# Designing a minibinder for a DUF2935 domain-containing protein

The target is a DUF2935 domain-containing protein from Eubacteriales.

Target sequence: MQFSSGEQTPLRLLDEANFWKHQEYEHTNVIREIVPDLERKFVEELKEWEQALTRTHSQVVQLTETLVRYGNTQPVVADQALRLISFSLEQSGRFVKFLFEILDLSQAVKKNPTAAAVIKHIIRESEYFIGITQTICSQG

Starting binder sequence: MDERVKKVIKKILDLFDIYDRKKEAVEKIPDRAEAKKQLEIAQIDAINQFAKLIKKAREAGFNQEQINQLMEAFLEKLQEVDREQQ

Every structure and binding outcome described here comes from computational prediction rather than measurement.

## Step 1: Q64R

Problem: I'm tempted to drop Q64R from the panel. Would that mean missing a better predicted binder?

Solution: No, it is predicted to bind about as well as the starting design, which remains the incumbent. Binder Gln64, in helix 3, only grazes target Pro36, and arginine finds no lasting partner. Binder Asp82 loses its hydrogen bond to target His121, apparently at little cost.

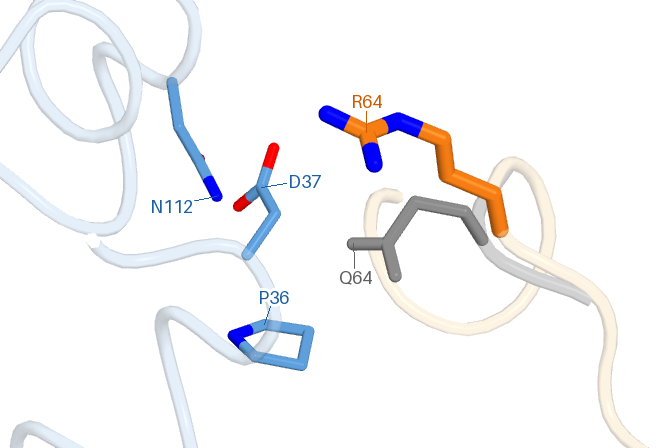
Q64R near target Pro36, Asp37 and Asn112, with the old side chain gray, the new one orange and target residues blue. In every panel, a dashed line is a polar contact in that particular model; the discussion ignores those that don't recur across predictions.

## Step 2: R58D

Problem: Is the R58D variant predicted to be a stronger binder?

Solution: No, it is modelled as far weaker. Binder Arg58, in helix 2, forms a salt bridge with target Glu33, hydrogen-bonds to its backbone and rests against target Pro36. Aspartate keeps none of this, probably because it is short and shares the glutamate's charge. Binder Ile54 and Lys55 also lose contacts with Glu33.

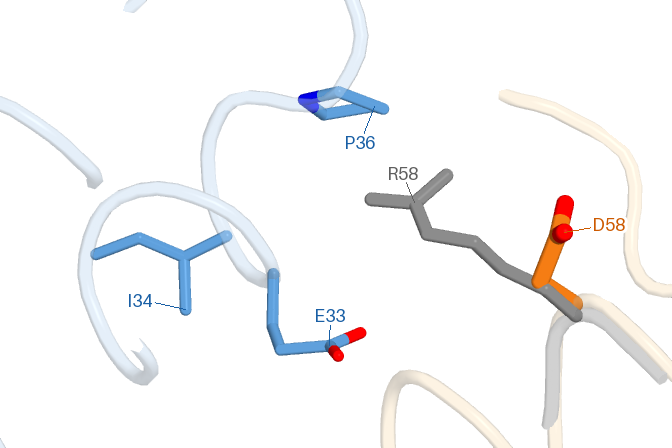
R58D beside target Glu33, Ile34 and Pro36.

## Step 3: R58M

Problem: True or false: R58M would boost the binder's predicted affinity for the target.

Solution: False; predicted affinity falls sharply. Methionine still touches target Pro36 but cannot supply arginine's salt bridge or hydrogen bond to target Glu33, and the supporting contacts from binder Ile54 and Lys55 disappear again. Since this side chain is neutral, charge repulsion alone seems insufficient to explain the losses at this position.

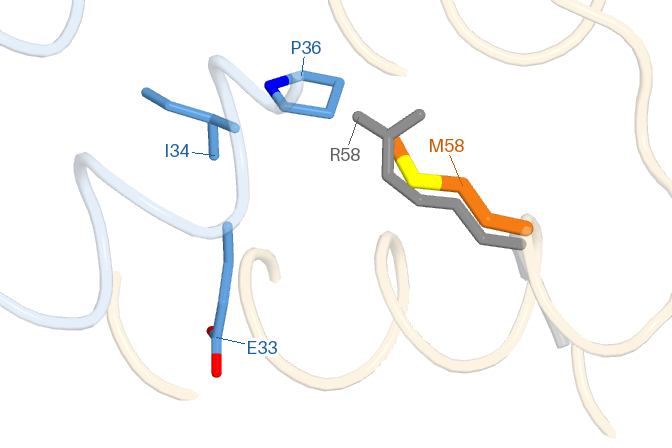
R58M beside target Glu33, Ile34 and Pro36.

## Step 4: N48D

Problem: Does the N48D variant enhance predicted binding to the target?

Solution: No, it greatly reduces predicted binding. Binder Asn48, in helix 2, hydrogen-bonds to target Gln23, whereas aspartate merely brushes target Glu26 and Val30. The shape is similar, so the likely trouble is trading a hydrogen-bond donor for a negative charge near Glu26.

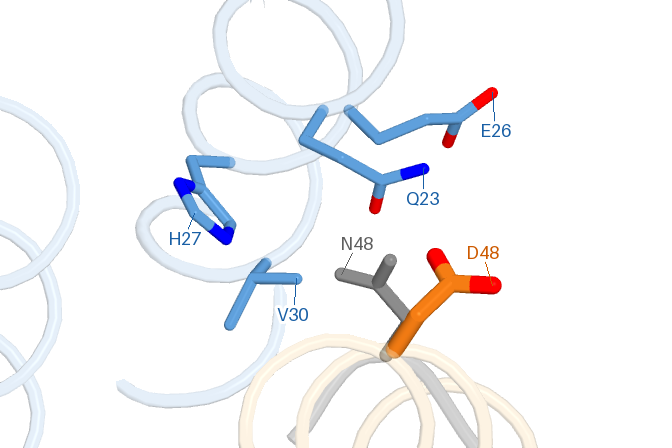
N48D among target Gln23, Glu26, His27 and Val30.

## Step 5: M71L

Problem: Suppose I leave M71L off the panel. Would I miss a better predicted binder?

Solution: No, predicted binding is about the same, and the incumbent stays. Binder Met71, in helix 3, lies against target Ile34, Thr114 and Ala115. Leucine gives up Ala115 but keeps the others, which suggests that either hydrophobic side chain can cover this patch.

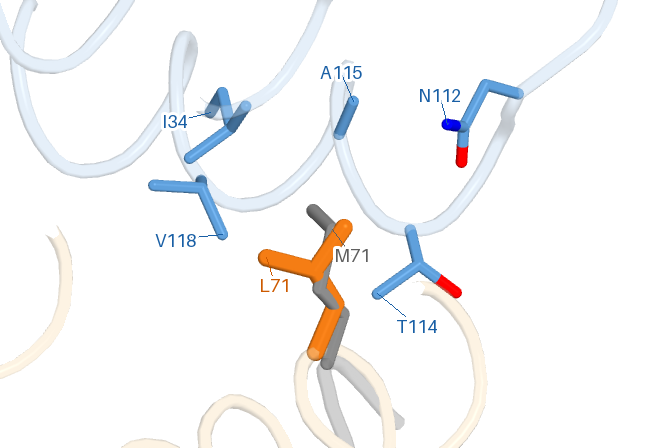
M71L near target Ile34, Thr114 and Ala115.

## Step 6: Q43A

Problem: Is the Q43A variant expected to be a stronger binder?

Solution: No, it is expected to bind about as well. Binder Gln43, in helix 2, hydrogen-bonds to target Arg124, while alanine only skims target Glu125. Binder Glu40 also loses its salt bridge to Arg124, and binder Ile44 gains target Phe129. These polar links to Arg124 appear dispensable.

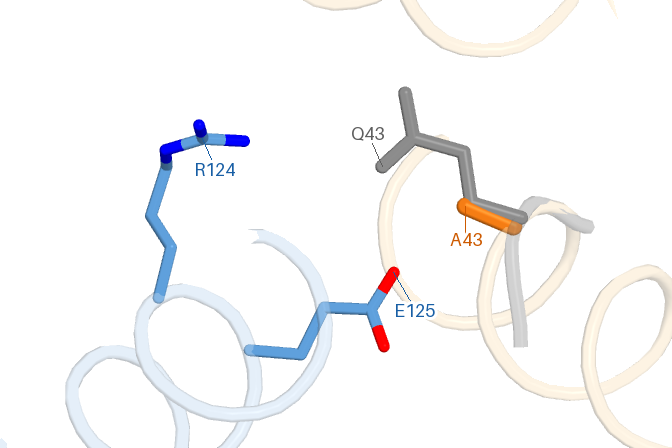
Q43A beside target Arg124 and Glu125.

## Step 7: I44V

Problem: True or false: I44V would raise the computed affinity.

Solution: True, computed affinity goes up, and this variant becomes the incumbent. Binder Ile44, in helix 2, touches target Phe19, Gln23, His27 and Glu125. Valine keeps all but Glu125 and adds target Trp20. Binder Glu40 reaches Trp20 too, while losing its salt bridge to target Arg124. The smaller side chain may let the helix settle closer to the tryptophan.

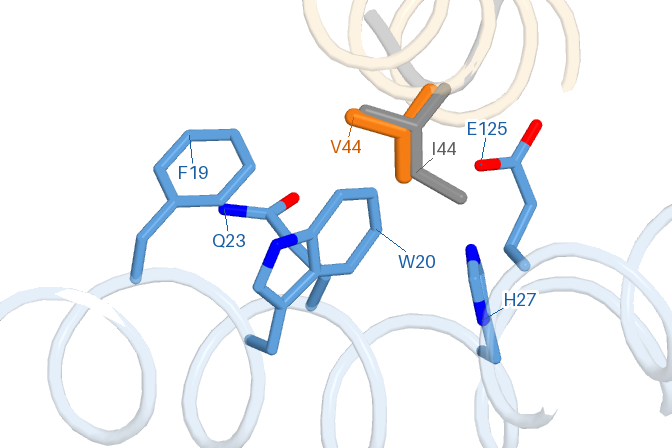
I44V among target Phe19, Trp20, Gln23, His27 and Glu125.

## Step 8: E40T

Problem: Does E40T enhance binding in the model?

Solution: No, modelled binding is essentially unaltered from the Val44 incumbent. Binder Glu40, in helix 2, leans on target Trp20 and Tyr128 but sits near the like charge of target Glu125. Threonine keeps both aromatic contacts without that charge. Any benefit may be offset as binder Val44 loses target Phe19 and His27, and binder Asp82 its salt bridge to target Arg124.

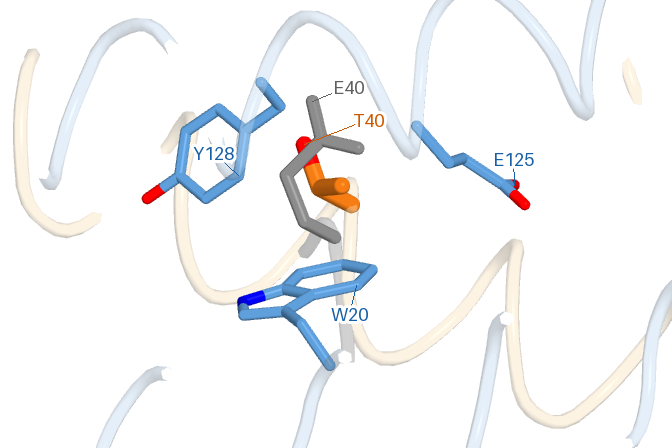
E40T near target Trp20, Glu125 and Tyr128.

## Step 9: M71L

Problem: With Val44 now in the binder, would dropping M71L mean missing a better predicted design?

Solution: No, it is predicted to bind much like the incumbent. As before, leucine retains methionine's contacts with target Ile34 and Thr114 and lets go of Ala115, which seems to contribute little.

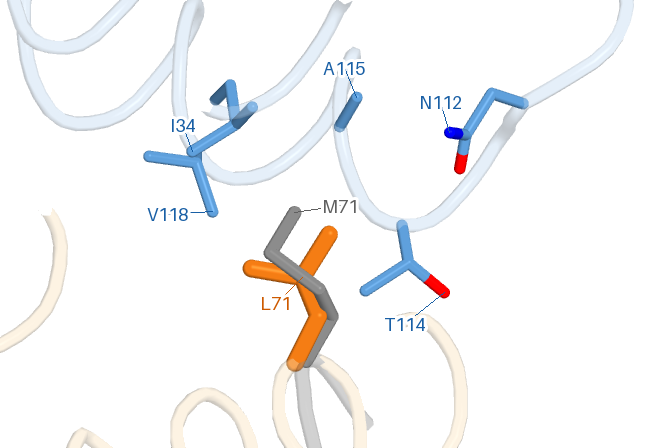
M71L in the Val44 binder, near target Ile34, Thr114 and Ala115.

## Step 10: R58W

Problem: Is the R58W variant a stronger binder in the predictions?

Solution: No, it is predicted to be weaker. Tryptophan preserves the contact with target Pro36 but loses arginine's bonds to target Glu33, and binder Ile54 and Lys55 again lose contacts there. Bulk does not appear to substitute for a long, positively charged hydrogen-bond donor.

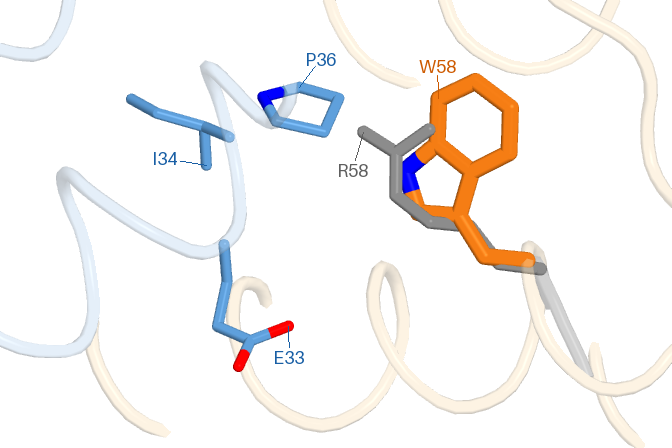
R58W beside target Glu33, Ile34 and Pro36.

## Step 11: Q49N

Problem: True or false: Q49N would boost predicted affinity.

Solution: False; predicted affinity stays level. Binder position 49 is in helix 2, but neither glutamine nor the shorter asparagine makes lasting contact with the target, so the replacement presumably has little to act on.

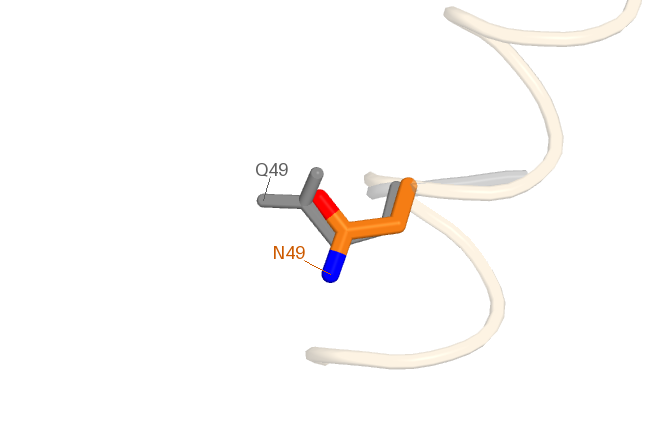
Q49N, with no target residue close enough to be drawn.

## Step 12: K36E

Problem: Does the K36E variant enhance computed binding?

Solution: No, computed binding hardly changes. Binder Lys36, in helix 2, rests against target Tyr128, and so does glutamate. Tolerance of a charge reversal suggests that the contact relies on the carbon portion of the side chain.

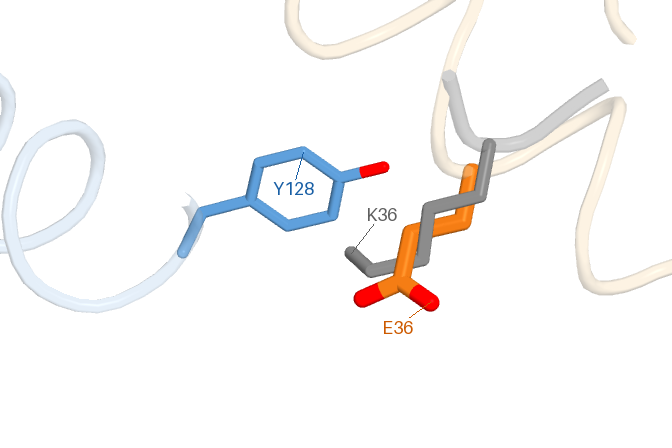
K36E beside target Tyr128.

## Step 13: I41M

Problem: I'm inclined to skip I41M. Would I be passing over a better predicted binder?

Solution: No, it is predicted to bind about the same. Isoleucine and methionine at this helix 2 position both offer a nonpolar surface to target Phe19. Elsewhere, binder Leu75 gains target Val118 and binder Asp82 loses its salt bridge to target Arg124, with no evident net effect.

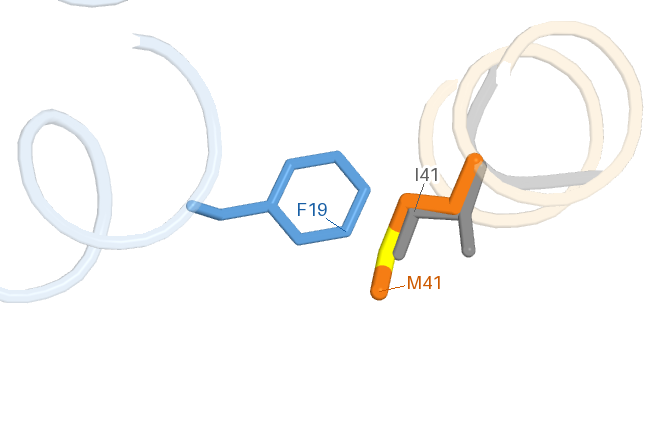
I41M beside target Phe19.

## Step 14: L70I

Problem: Is the L70I variant predicted to bind more strongly?

Solution: Yes, it is predicted to be far stronger, and it becomes the incumbent, carrying Val44 forward. Neither leucine nor isoleucine at this helix 3 position has a steady target contact, so the effect is probably indirect.

Binder Phe50 now meets target Ile34 and Thr114, and binder Met71 gains a backbone hydrogen bond with Thr114. Meanwhile, binder Val44 loses target Phe19 and His27, and binder Ile47 loses target Val30. Isoleucine, which branches closer to the backbone, may adjust how the binder's helices fit together and present their side chains.

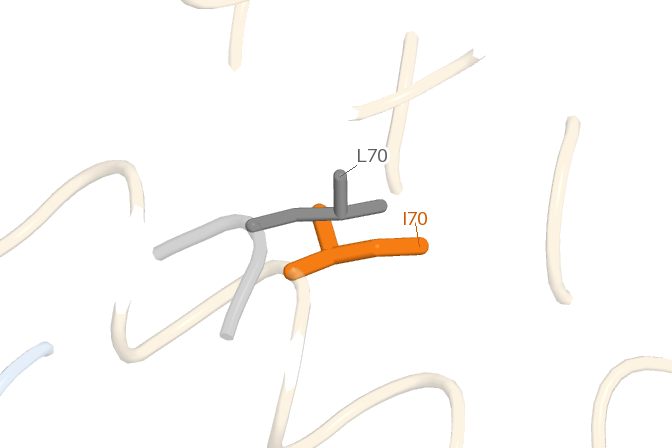
L70I, with no target residue near enough to be drawn.

## Step 15: M71L

Problem: True or false: next to binder Ile70, M71L would increase predicted affinity.

Solution: False; predicted affinity holds level. Leucine loses methionine's contact with target Ile34 but still lies against target Thr114 and keeps the backbone hydrogen bond, which may be why the replacement is tolerated.

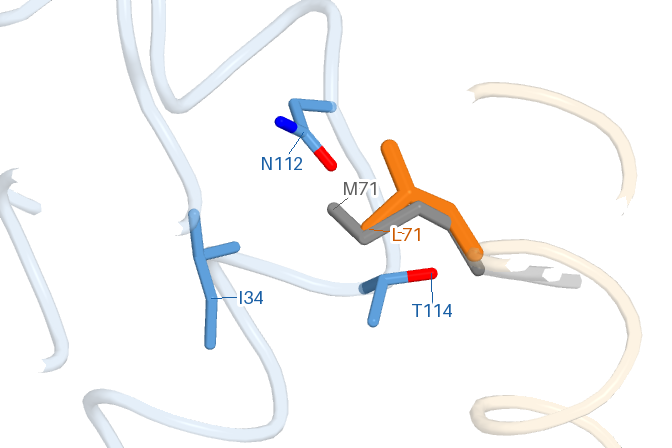
M71L near target Ile34, Asn112 and Thr114.

## Step 16: K36L

Problem: Does K36L enhance the binder's modelled binding?

Solution: No, modelled binding is about the same. Leucine takes over lysine's contact with target Tyr128. Positive, negative and nonpolar side chains have all reached this ring, so the position seems undemanding.

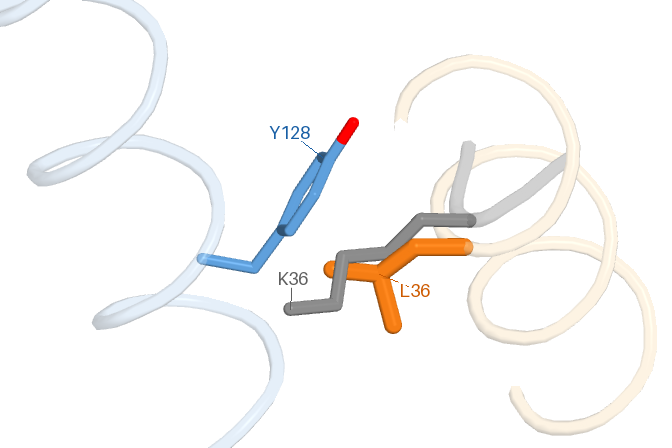
K36L beside target Tyr128.

## Step 17: I41M

Problem: If I drop I41M now that the binder carries Ile70, do I miss a better predicted design?

Solution: No, it is expected to bind about as well as the incumbent. Methionine again touches target Phe19 just as isoleucine does, and its flexibility appears to add nothing.

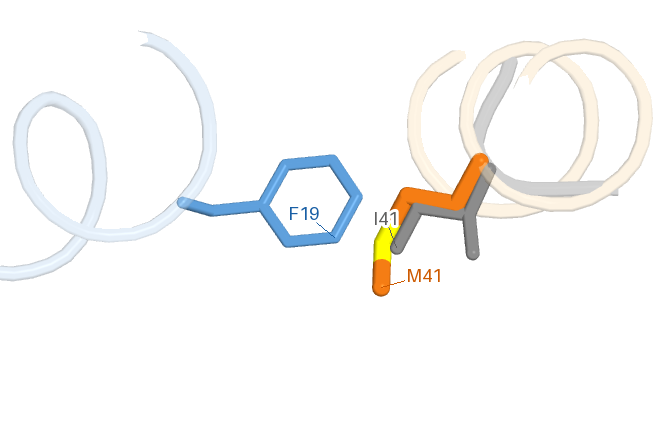
I41M in the Ile70 binder, beside target Phe19.

## Step 18: E3P

Problem: Is the E3P variant a stronger binder by prediction?

Solution: No, predicted binding is similar. Binder position 3 opens helix 1, and neither residue holds a contact with the target. Proline often disrupts helices but tends to be tolerated in their first turn, which may apply here.

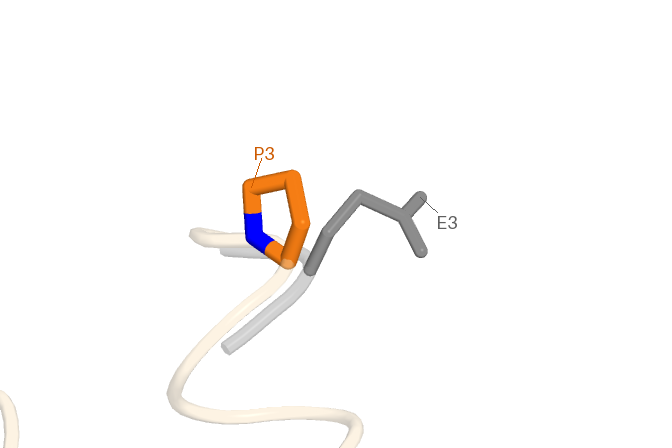
E3P, with no target residue close enough to be shown.

## Step 19: V44I

Problem: True or false: V44I, restoring the original residue, would boost predicted affinity.

Solution: False; predicted affinity stays level, and valine is retained. Binder Val44 touches target Trp20, Gln23 and Glu125. Isoleucine keeps these and adds target Phe19, while binder Lys55 regains a backbone hydrogen bond with target Glu33. With Ile70 present, either residue reaches Trp20, so valine's earlier advantage seems to depend on context.

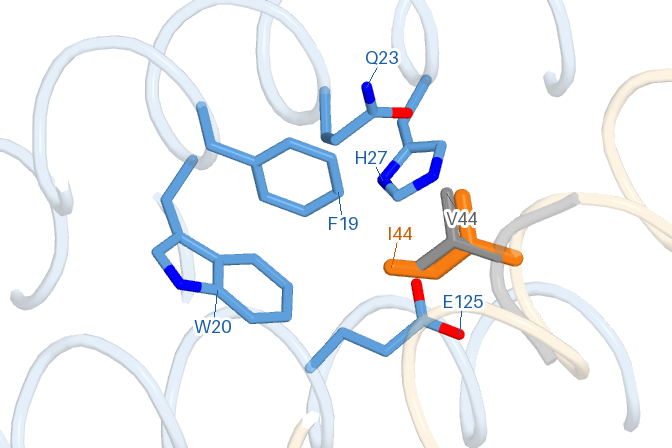
V44I among target Phe19, Trp20, Gln23, His27 and Glu125.

## The resulting design

The best design carries I44V and L70I. It is predicted to bind far better than the starting design, with a confidently modelled interface.

Final binder sequence: MDERVKKVIKKILDLFDIYDRKKEAVEKIPDRAEAKKQLEIAQVDAINQFAKLIKKAREAGFNQEQINQIMEAFLEKLQEVDREQQ

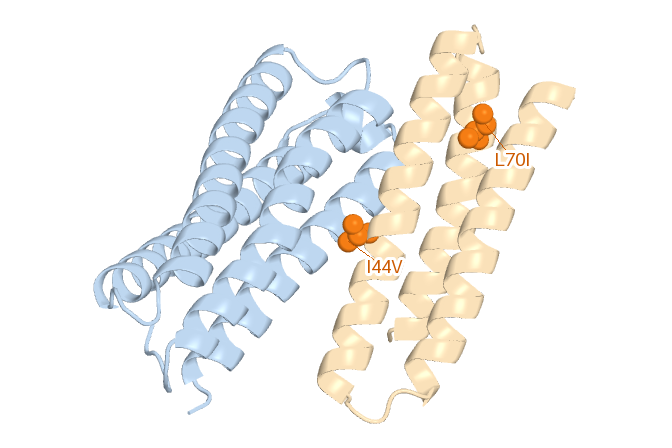
The final complex, with the target pale blue, the binder pale orange and the side chains that differ from the start as orange spheres.

## What this target wants from a binder

The predictions favor two polar anchors on binder helix 2: arginine at 58, bonded to target Glu33, and asparagine at 48, bonded to target Gln23. They argue against aspartate at either position, and against methionine or tryptophan at 58.

Around these anchors, the models favor largely nonpolar contacts. Binder position 44 suits a branched hydrophobic residue against target Trp20, with valine and isoleucine comparable once Ile70 is present. Binder position 41 takes isoleucine or methionine against target Phe19, and 71 takes methionine or leucine against target Thr114. Binder Phe50 covers target Ile34 and Thr114, while binder Phe74, Leu75 and Leu78 line the target helix from Pro113 to Val118, although no step tests these residues.

Binder positions 36 and 40, beside target Tyr128, tolerate the changes of charge tried, and polar links to target Arg124 appear optional. Finally, the predictions strongly favor isoleucine over leucine at binder position 70, which seems to shape the interface without being part of it.